Q: The target is an AsnC family transcriptional regulator from Flavobacterium, possibly just one domain: MDIVDEFDISIIKELEKDGRMAYSAIASNLKISNTMVHQRINRLMEQGILTGIKPVINEKKVGYDWGSFTGITLNKDQDSNRIIEELKKIPEITECYYITGSFTLYIKIIAKDHEHMRKVLYEKIDTIAGIAKTDSIIELGCAFKRNVTL
The starting design is a 68-residue minibinder: NRRRRRTITITIRFEVKHGGTTHAFTFVFVFADDDDENAYGARKLREALQFARDSGAKEVVITVRVER

Modelled complex:
Amino acid sequence: MDIVDEFDISIIKELEKDGRMAYSAIASNLKISNTMVHQRINRLMEQGILTGIKPVINEKKVGYDWGSFTGITLNKDQDSNRIIEELKKIPEITECYYITGSFTLYIKIIAKDHEHMRKVLYEKIDTIAGIAKTDSIIELGCAFKRNVTL
Amino acid sequence: NRRRRRTITITIRFEVKHGGTTHAFTFVFVFADDDDENAYGARKLREALQFARDSGAKEVVITVRVER
Repeated sequence: MDIVDEFDISIIKELEKDGRMAYSAIASNLKISNTMVHQRINRLMEQGILTGIKPVINEKKVGYDWGSFTGITLNKDQDSNRIIEELKKIPEITECYYITGSFTLYIKIIAKDHEHMRKVLYEKIDTIAGIAKTDSIIELGCAFKRNVTL
Repeated sequence: NRRRRRTITITIRFEVKHGGTTHAFTFVFVFADDDDENAYGARKLREALQFARDSGAKEVVITVRVER
């Protein structure tokens, strides 16, 4: 059984066009019942396929002018899951990836300015036991960011 | 109007040991003739140097390359 079918994909595409689209409008656009749209969206959310419908903001325009891509190297024998849970508590960390290669984890930090970035690194991340090194590249700008096209 | 824009690439690298963790930073700024992004880059360059100073970096490696 497929995890998503063509109706599921079509519903996701309608929401990608407008996350505020009424379910009745989605149903009308796709020529399916309102009940079917509701049931499928609820299932997609319960299964973790549709993880949310959220506003997309321009962080720079709301005062966040310092971003970084930061690789994290762990000390030997560290529990990555514990460290990920600790990182999750830091609101300035907006993404965290468990990767292969030179680093164990790769995170995105969004801060207001260089003083705020310093506090995130030295006052928040440094409180997490088991981190050996961070390696940060400062983001100059975001050319685009989007979901995968289904 | 001239063949190719000249570029100046400035790389800033430093490390700070804090709380048992080593924090390494690499900033790369490219400035080109008549690039309207140069003012933004210059501000970020100044902020990167302030960041290094305020972090207590004991050594900062700055590389400047000029290319055609």
How does it sit on the target?

A: Its second strand pairs backbone to backbone with target A132 to S136. From its helix, F51 rests against target W66, H114, M117 and R118, while R43 and K44 form salt bridges with target D65. All structures and mutation effects here are computed predictions, not measurements.

Q: Each round mutates the parent sequence, the best binder so far. What do T21->F, A48->M and S55->W do to binding?

A: They weaken predicted binding. W55 reaches the target patch that F51 already covers, and F21 loses threonine's hydrogen bond to the target I131 backbone. M48 makes no lasting contact. Crowding around F51 may contribute.

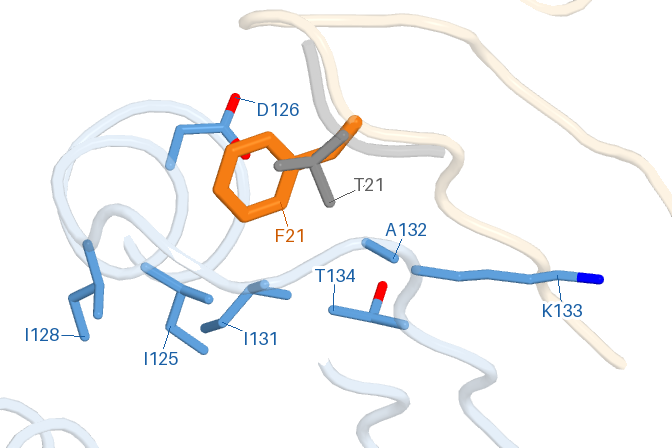
T21->F near target D126 and I131, with the old side chain gray, the new one orange and target residues blue. Throughout, dashed lines are the polar contacts of just the one model drawn; the text follows the consensus of the predictions, so the two can differ.

Q: After H18->F, A24->I and E47->R, does binding go down?

A: Yes, it is predicted to fall. I24 adds contact with target K133, but F18 and R47 give up hydrogen bonds to target D126 and W66, respectively. The extra packing may not repay those losses.

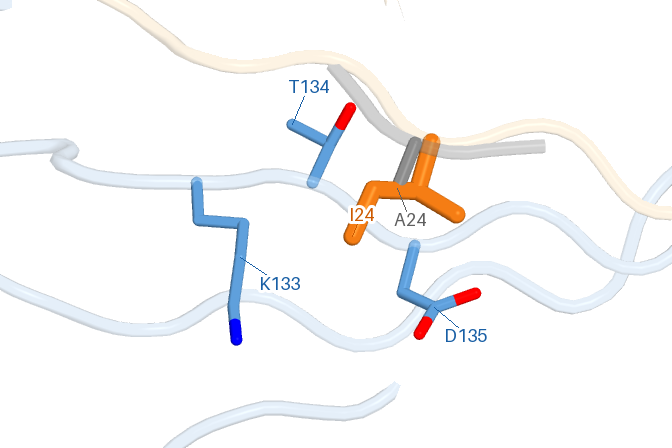
A24->I beside target K133 and D135.

Q: Would T22->Y, A24->Y and F25->Q hurt binding?

A: Yes, they are predicted to hurt. Both tyrosines preserve strand pairing, but Q25 exchanges packing against target L121 and S136 for a hydrogen bond to target Y122. Losing nonpolar cover over the leucine is a plausible cost.

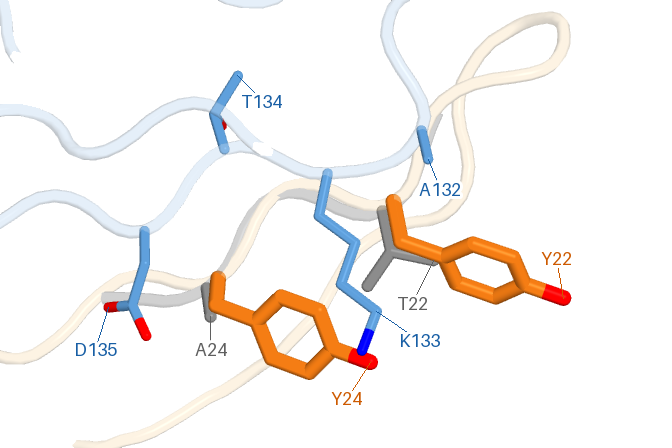
A24->Y and T22->Y along target A132 to D135.

Q: Is it true that H18->R, T21->F and Y40->W leave binding unaffected?

A: No, modelled binding drops. R18 gains a salt bridge with target D126, but F21 again loses threonine's hydrogen bond. W40 lies against target L140 without tyrosine's bonds to that residue's backbone and target K60, suggesting these polar links matter.

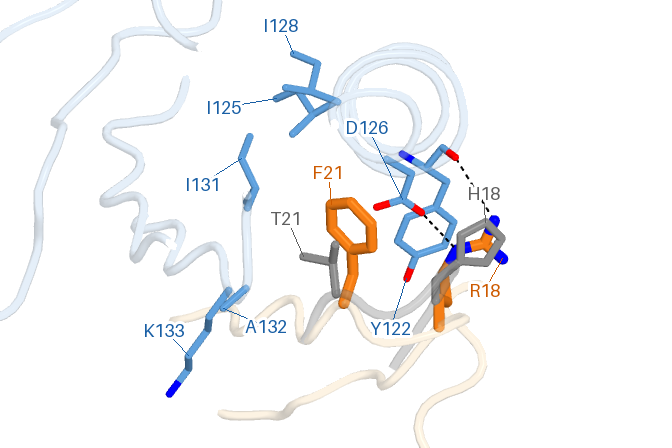
T21->F and H18->R near target Y122, D126 and I131.

Q: Does the variant with E47->P, F51->N and D54->V outperform the parent sequence?

A: No, it is predicted to do far worse. N51 only grazes the patch that phenylalanine covers, V54 hardly reaches target R118, and K44 loses its salt bridge to target D65. Proline may also strain the helix.

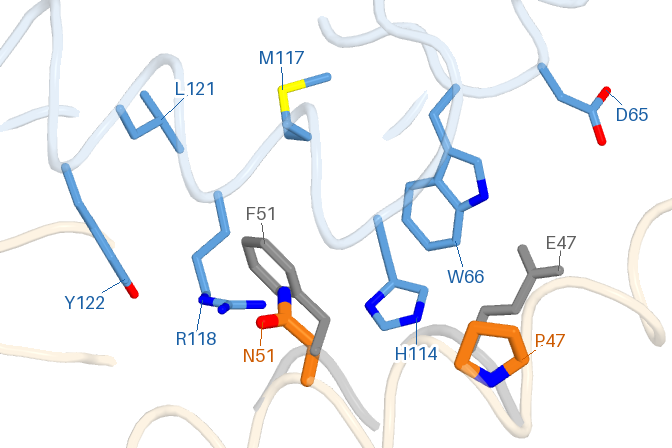
F51->N and E47->P facing target W66, H114 and R118.

Q: What do H23->K, F25->M and D54->E do?

A: They weaken computed binding. K23 forms a salt bridge with target D126 but loses histidine's hydrogen bond to target T134. M25 adds contact with target I138 and E54 bonds to target H114, so the contacts don't readily explain the decline.

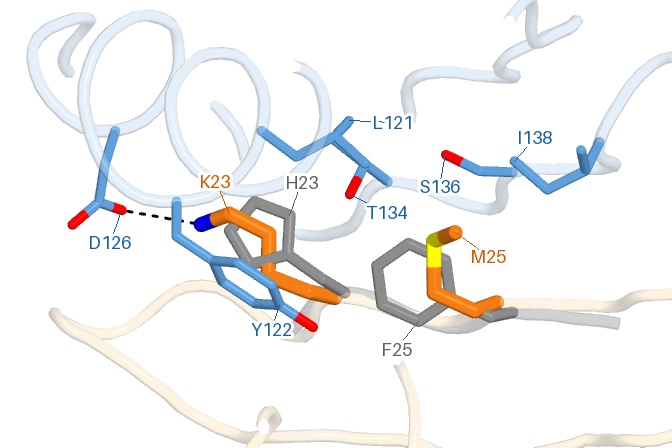
H23->K and F25->M near target L121, D126 and I138.

Q: After H18->Y, E47->V and F51->Q, does binding fall?

A: Yes, in the prediction it does. Q51 hydrogen-bonds to target H114 but lets go of target W66, M117 and R118, and an amide probably cannot replace that broad packing. Y18 and V47 also lose hydrogen bonds.

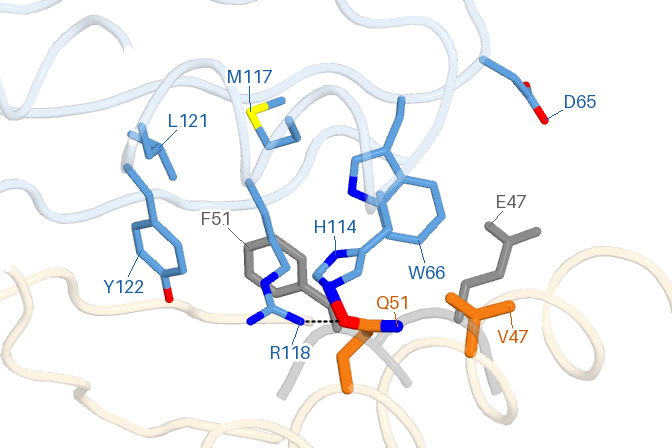
F51->Q and E47->V beside target W66 and H114.

Q: Would T22->E, Y40->W and F51->S hurt how the binder sticks?

A: Yes, they are expected to. E22 keeps threonine's contacts, but W40 again drops tyrosine's hydrogen bonds, and S51 reaches only target H114. Serine seems too small for this patch.

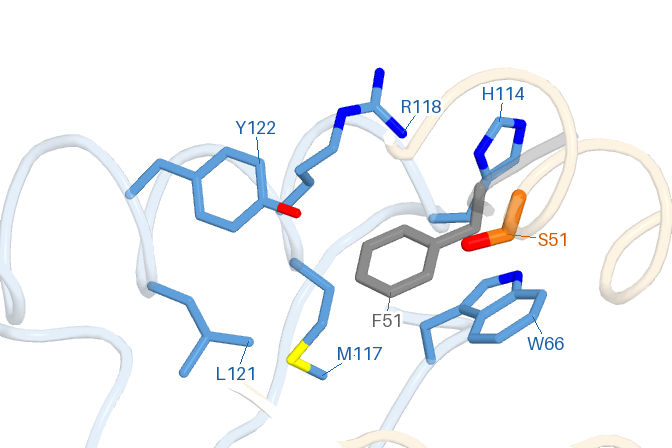
F51->S facing target W66, H114, M117 and R118.

Q: Is binding unaffected by G20->A, E47->R and F51->D?

A: No, predicted binding drops. A20 stays at the fringe. D51 gains a salt bridge with target R118, but neither it nor R47 retains packing against target W66. Charge pairing appears a poor exchange for covering that ring.

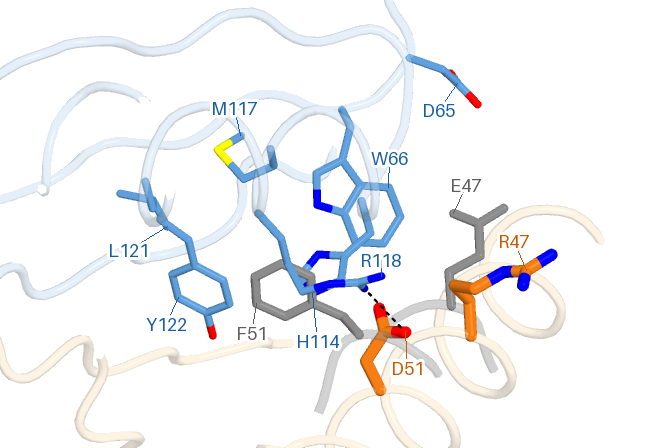
F51->D and E47->R near target W66, H114 and R118.

Q: Does the variant with A24->M, F27->I and F51->Q beat the parent sequence?

A: No, it is predicted to underperform. M24 keeps alanine's contacts, while I27 loses target W66 and Q51 loses target M117 and R118. Removing both rings probably thins the hydrophobic interface.

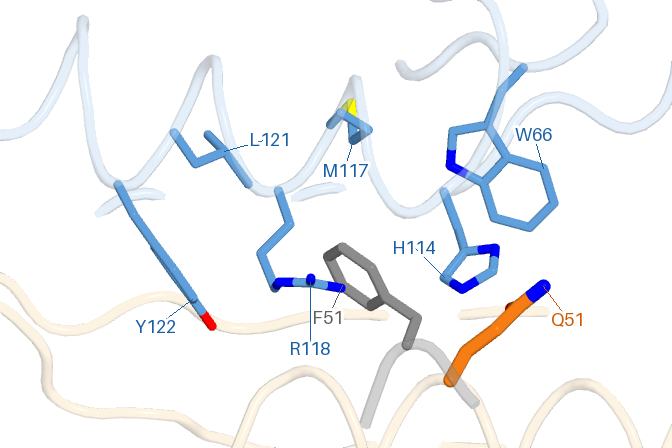
F51->Q beside target W66, H114 and M117.

Q: What do A24->N, F25->Y and G41->H do to binding?

A: They strengthen predicted binding, and all three enter the parent sequence. N24 keeps the strand pairing and adds a hydrogen bond to target D135. Y25 bonds to target Y122 while retaining the packing that glutamine lacks there. H41 reaches target L140. Any of these could help, as none is tested alone.

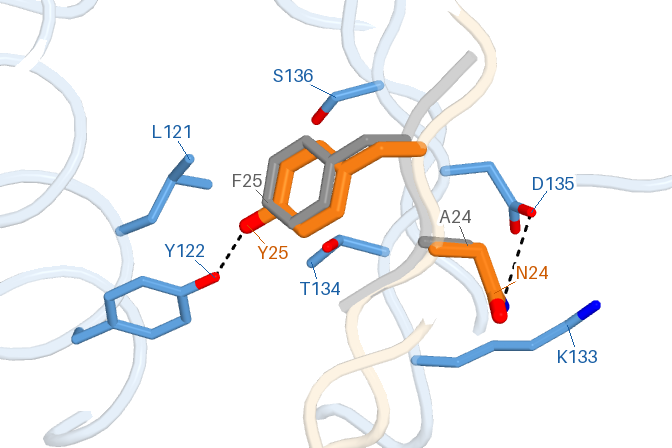
A24->N and F25->Y near target L121, Y122 and D135.

Q: After V16->T, K44->Q and E47->W on that new parent, does binding go down?

A: Yes, modelled binding declines. Q44 bonds to target W66 but forfeits lysine's salt bridge with target D65 and packing against target L140, a likely cost. W47 loses glutamate's hydrogen bond, and T16 swaps packing for a hydrogen bond at target Y122.

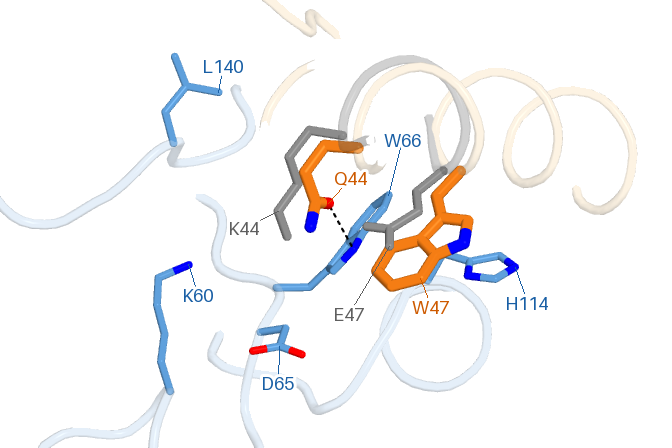
K44->Q and E47->W near target D65, W66 and L140.

Q: Would V28->P, F29->I and Q50->R hurt?

A: Yes, they are predicted to. I29 loses the ring's packing against target I138 and L140, while R50 still touches target H114. P28 makes little contact and, lacking a backbone NH, may disturb the strand.

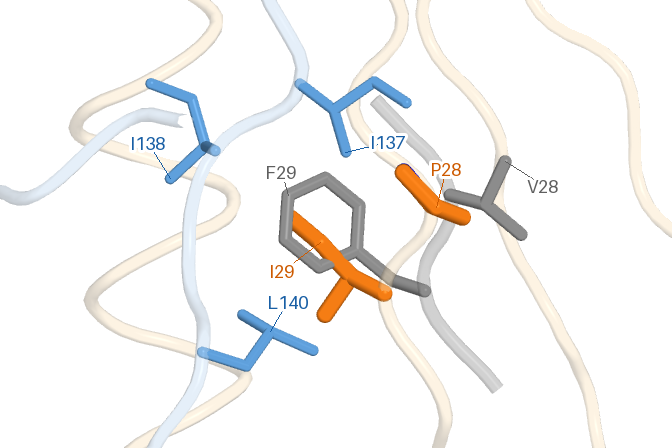
F29->I and V28->P beside target I137, I138 and L140.

Q: Is it true that R43->W, E47->Q and Q50->E leave binding unchanged?

A: No, it is expected to drop. Q47 removes a negative charge near target D65 but loses its hydrogen bond to target W66, and W43 abandons the salt bridge. E50's new bond to target H114 apparently cannot compensate.

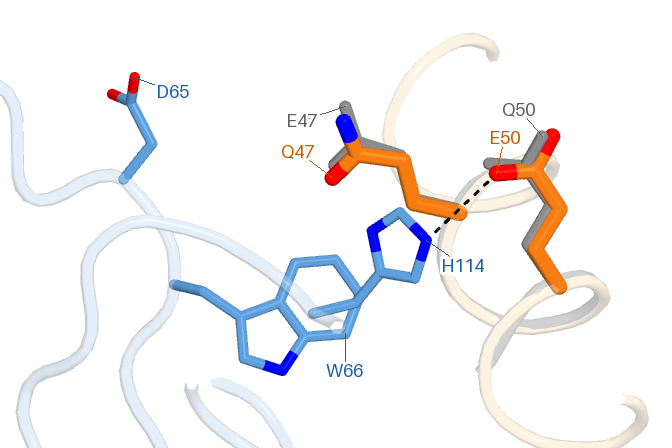
E47->Q and Q50->E near target D65, W66 and H114.

Q: Does the variant with N1->S, G19->A and T21->V outperform the parent sequence?

A: Yes, it is predicted to bind better, and all three mutations carry forward. A19 now rests against target D126. V21 gives up threonine's hydrogen bond but keeps contact with target K133 and adds target D126 and I131. S1 has no stable contact, so snugger packing around the turn is the likelier explanation.

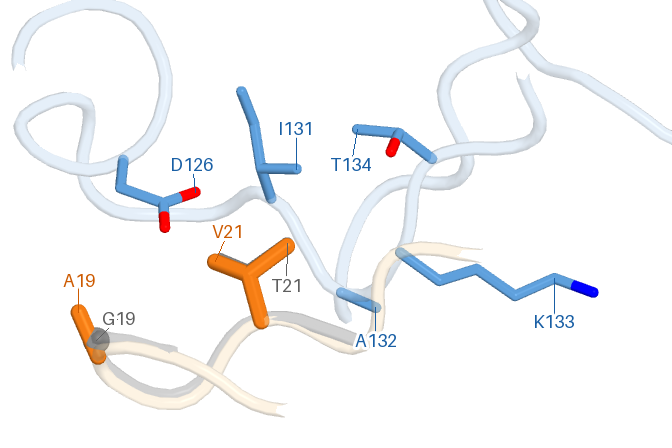
T21->V and G19->A beside target D126, I131 and K133.

Q: What do V16->L, K44->S and F51->R do?

A: They greatly weaken predicted binding. L16 only brushes target Y122, S44 loses all of lysine's contacts, and R51 retains only target H114. Loosening two helix anchors together may explain the size of the drop.

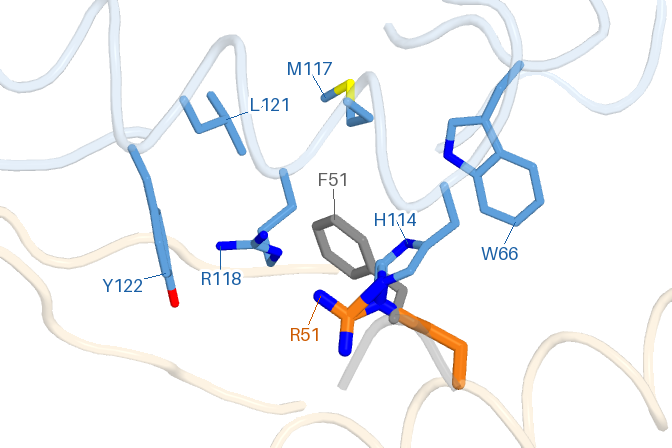
F51->R facing target W66, H114 and R118.

Q: After Y40->P, K44->R and F51->K, does binding go down?

A: Yes, computed binding falls sharply. P40 loses tyrosine's contacts, and K51 scarcely meets target H114. R44 stays near the like-charged target K60, and neither it nor R43 bridges to target D65. The helix seems to lose much of its grip.

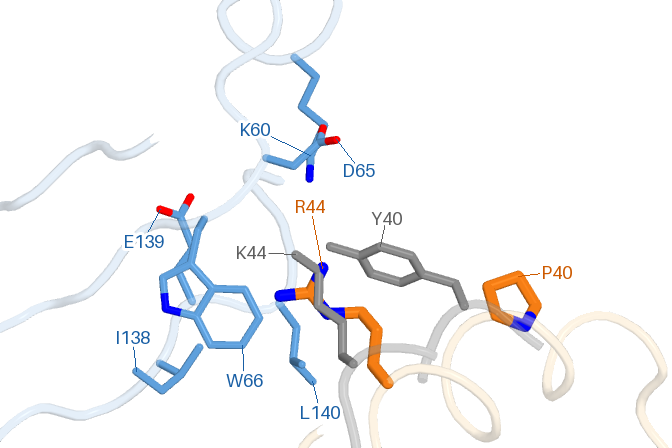
K44->R and Y40->P near target K60, D65 and L140.

Q: Which design comes out best overall?

A: The predictions favor the one carrying N1->S, G19->A, T21->V, A24->N, F25->Y and G41->H, whose interface is modelled with confidence: SRRRRRTITITIRFEVKHAGVTHNYTFVFVFADDDDENAYHARKLREALQFARDSGAKEVVITVRVER

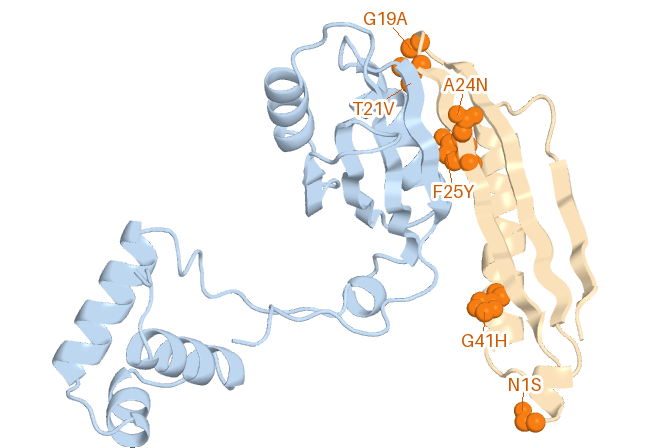
The final complex, with the target pale blue, the binder pale orange and side chains that differ from the start as orange spheres.

Q: What does this target want from a binder?

A: The predictions favor an intact strand paired with target A132 to S136. Along it, they prefer a hydrogen-bonding N24 beside target D135, and aromatic rings at 25, 27 and 29 over target L121, I137, I138 and L140. Near the turn, they favor small nonpolar residues at 19 and 21, with H18 and H23 bonding to target D126.

On the helix, they favor F51 against target W66, H114, M117 and R118, positive R43 and K44 beside target D65, and Y40 and H41 against target L140. E47 appears worth keeping for its bond to target W66, despite the nearby negative charge.

They disfavor polar or charged replacements for F51, bulky phenylalanine at 21, and proline within the helix or pairing strand. Because every round changes several residues together, each single-position preference remains an inference.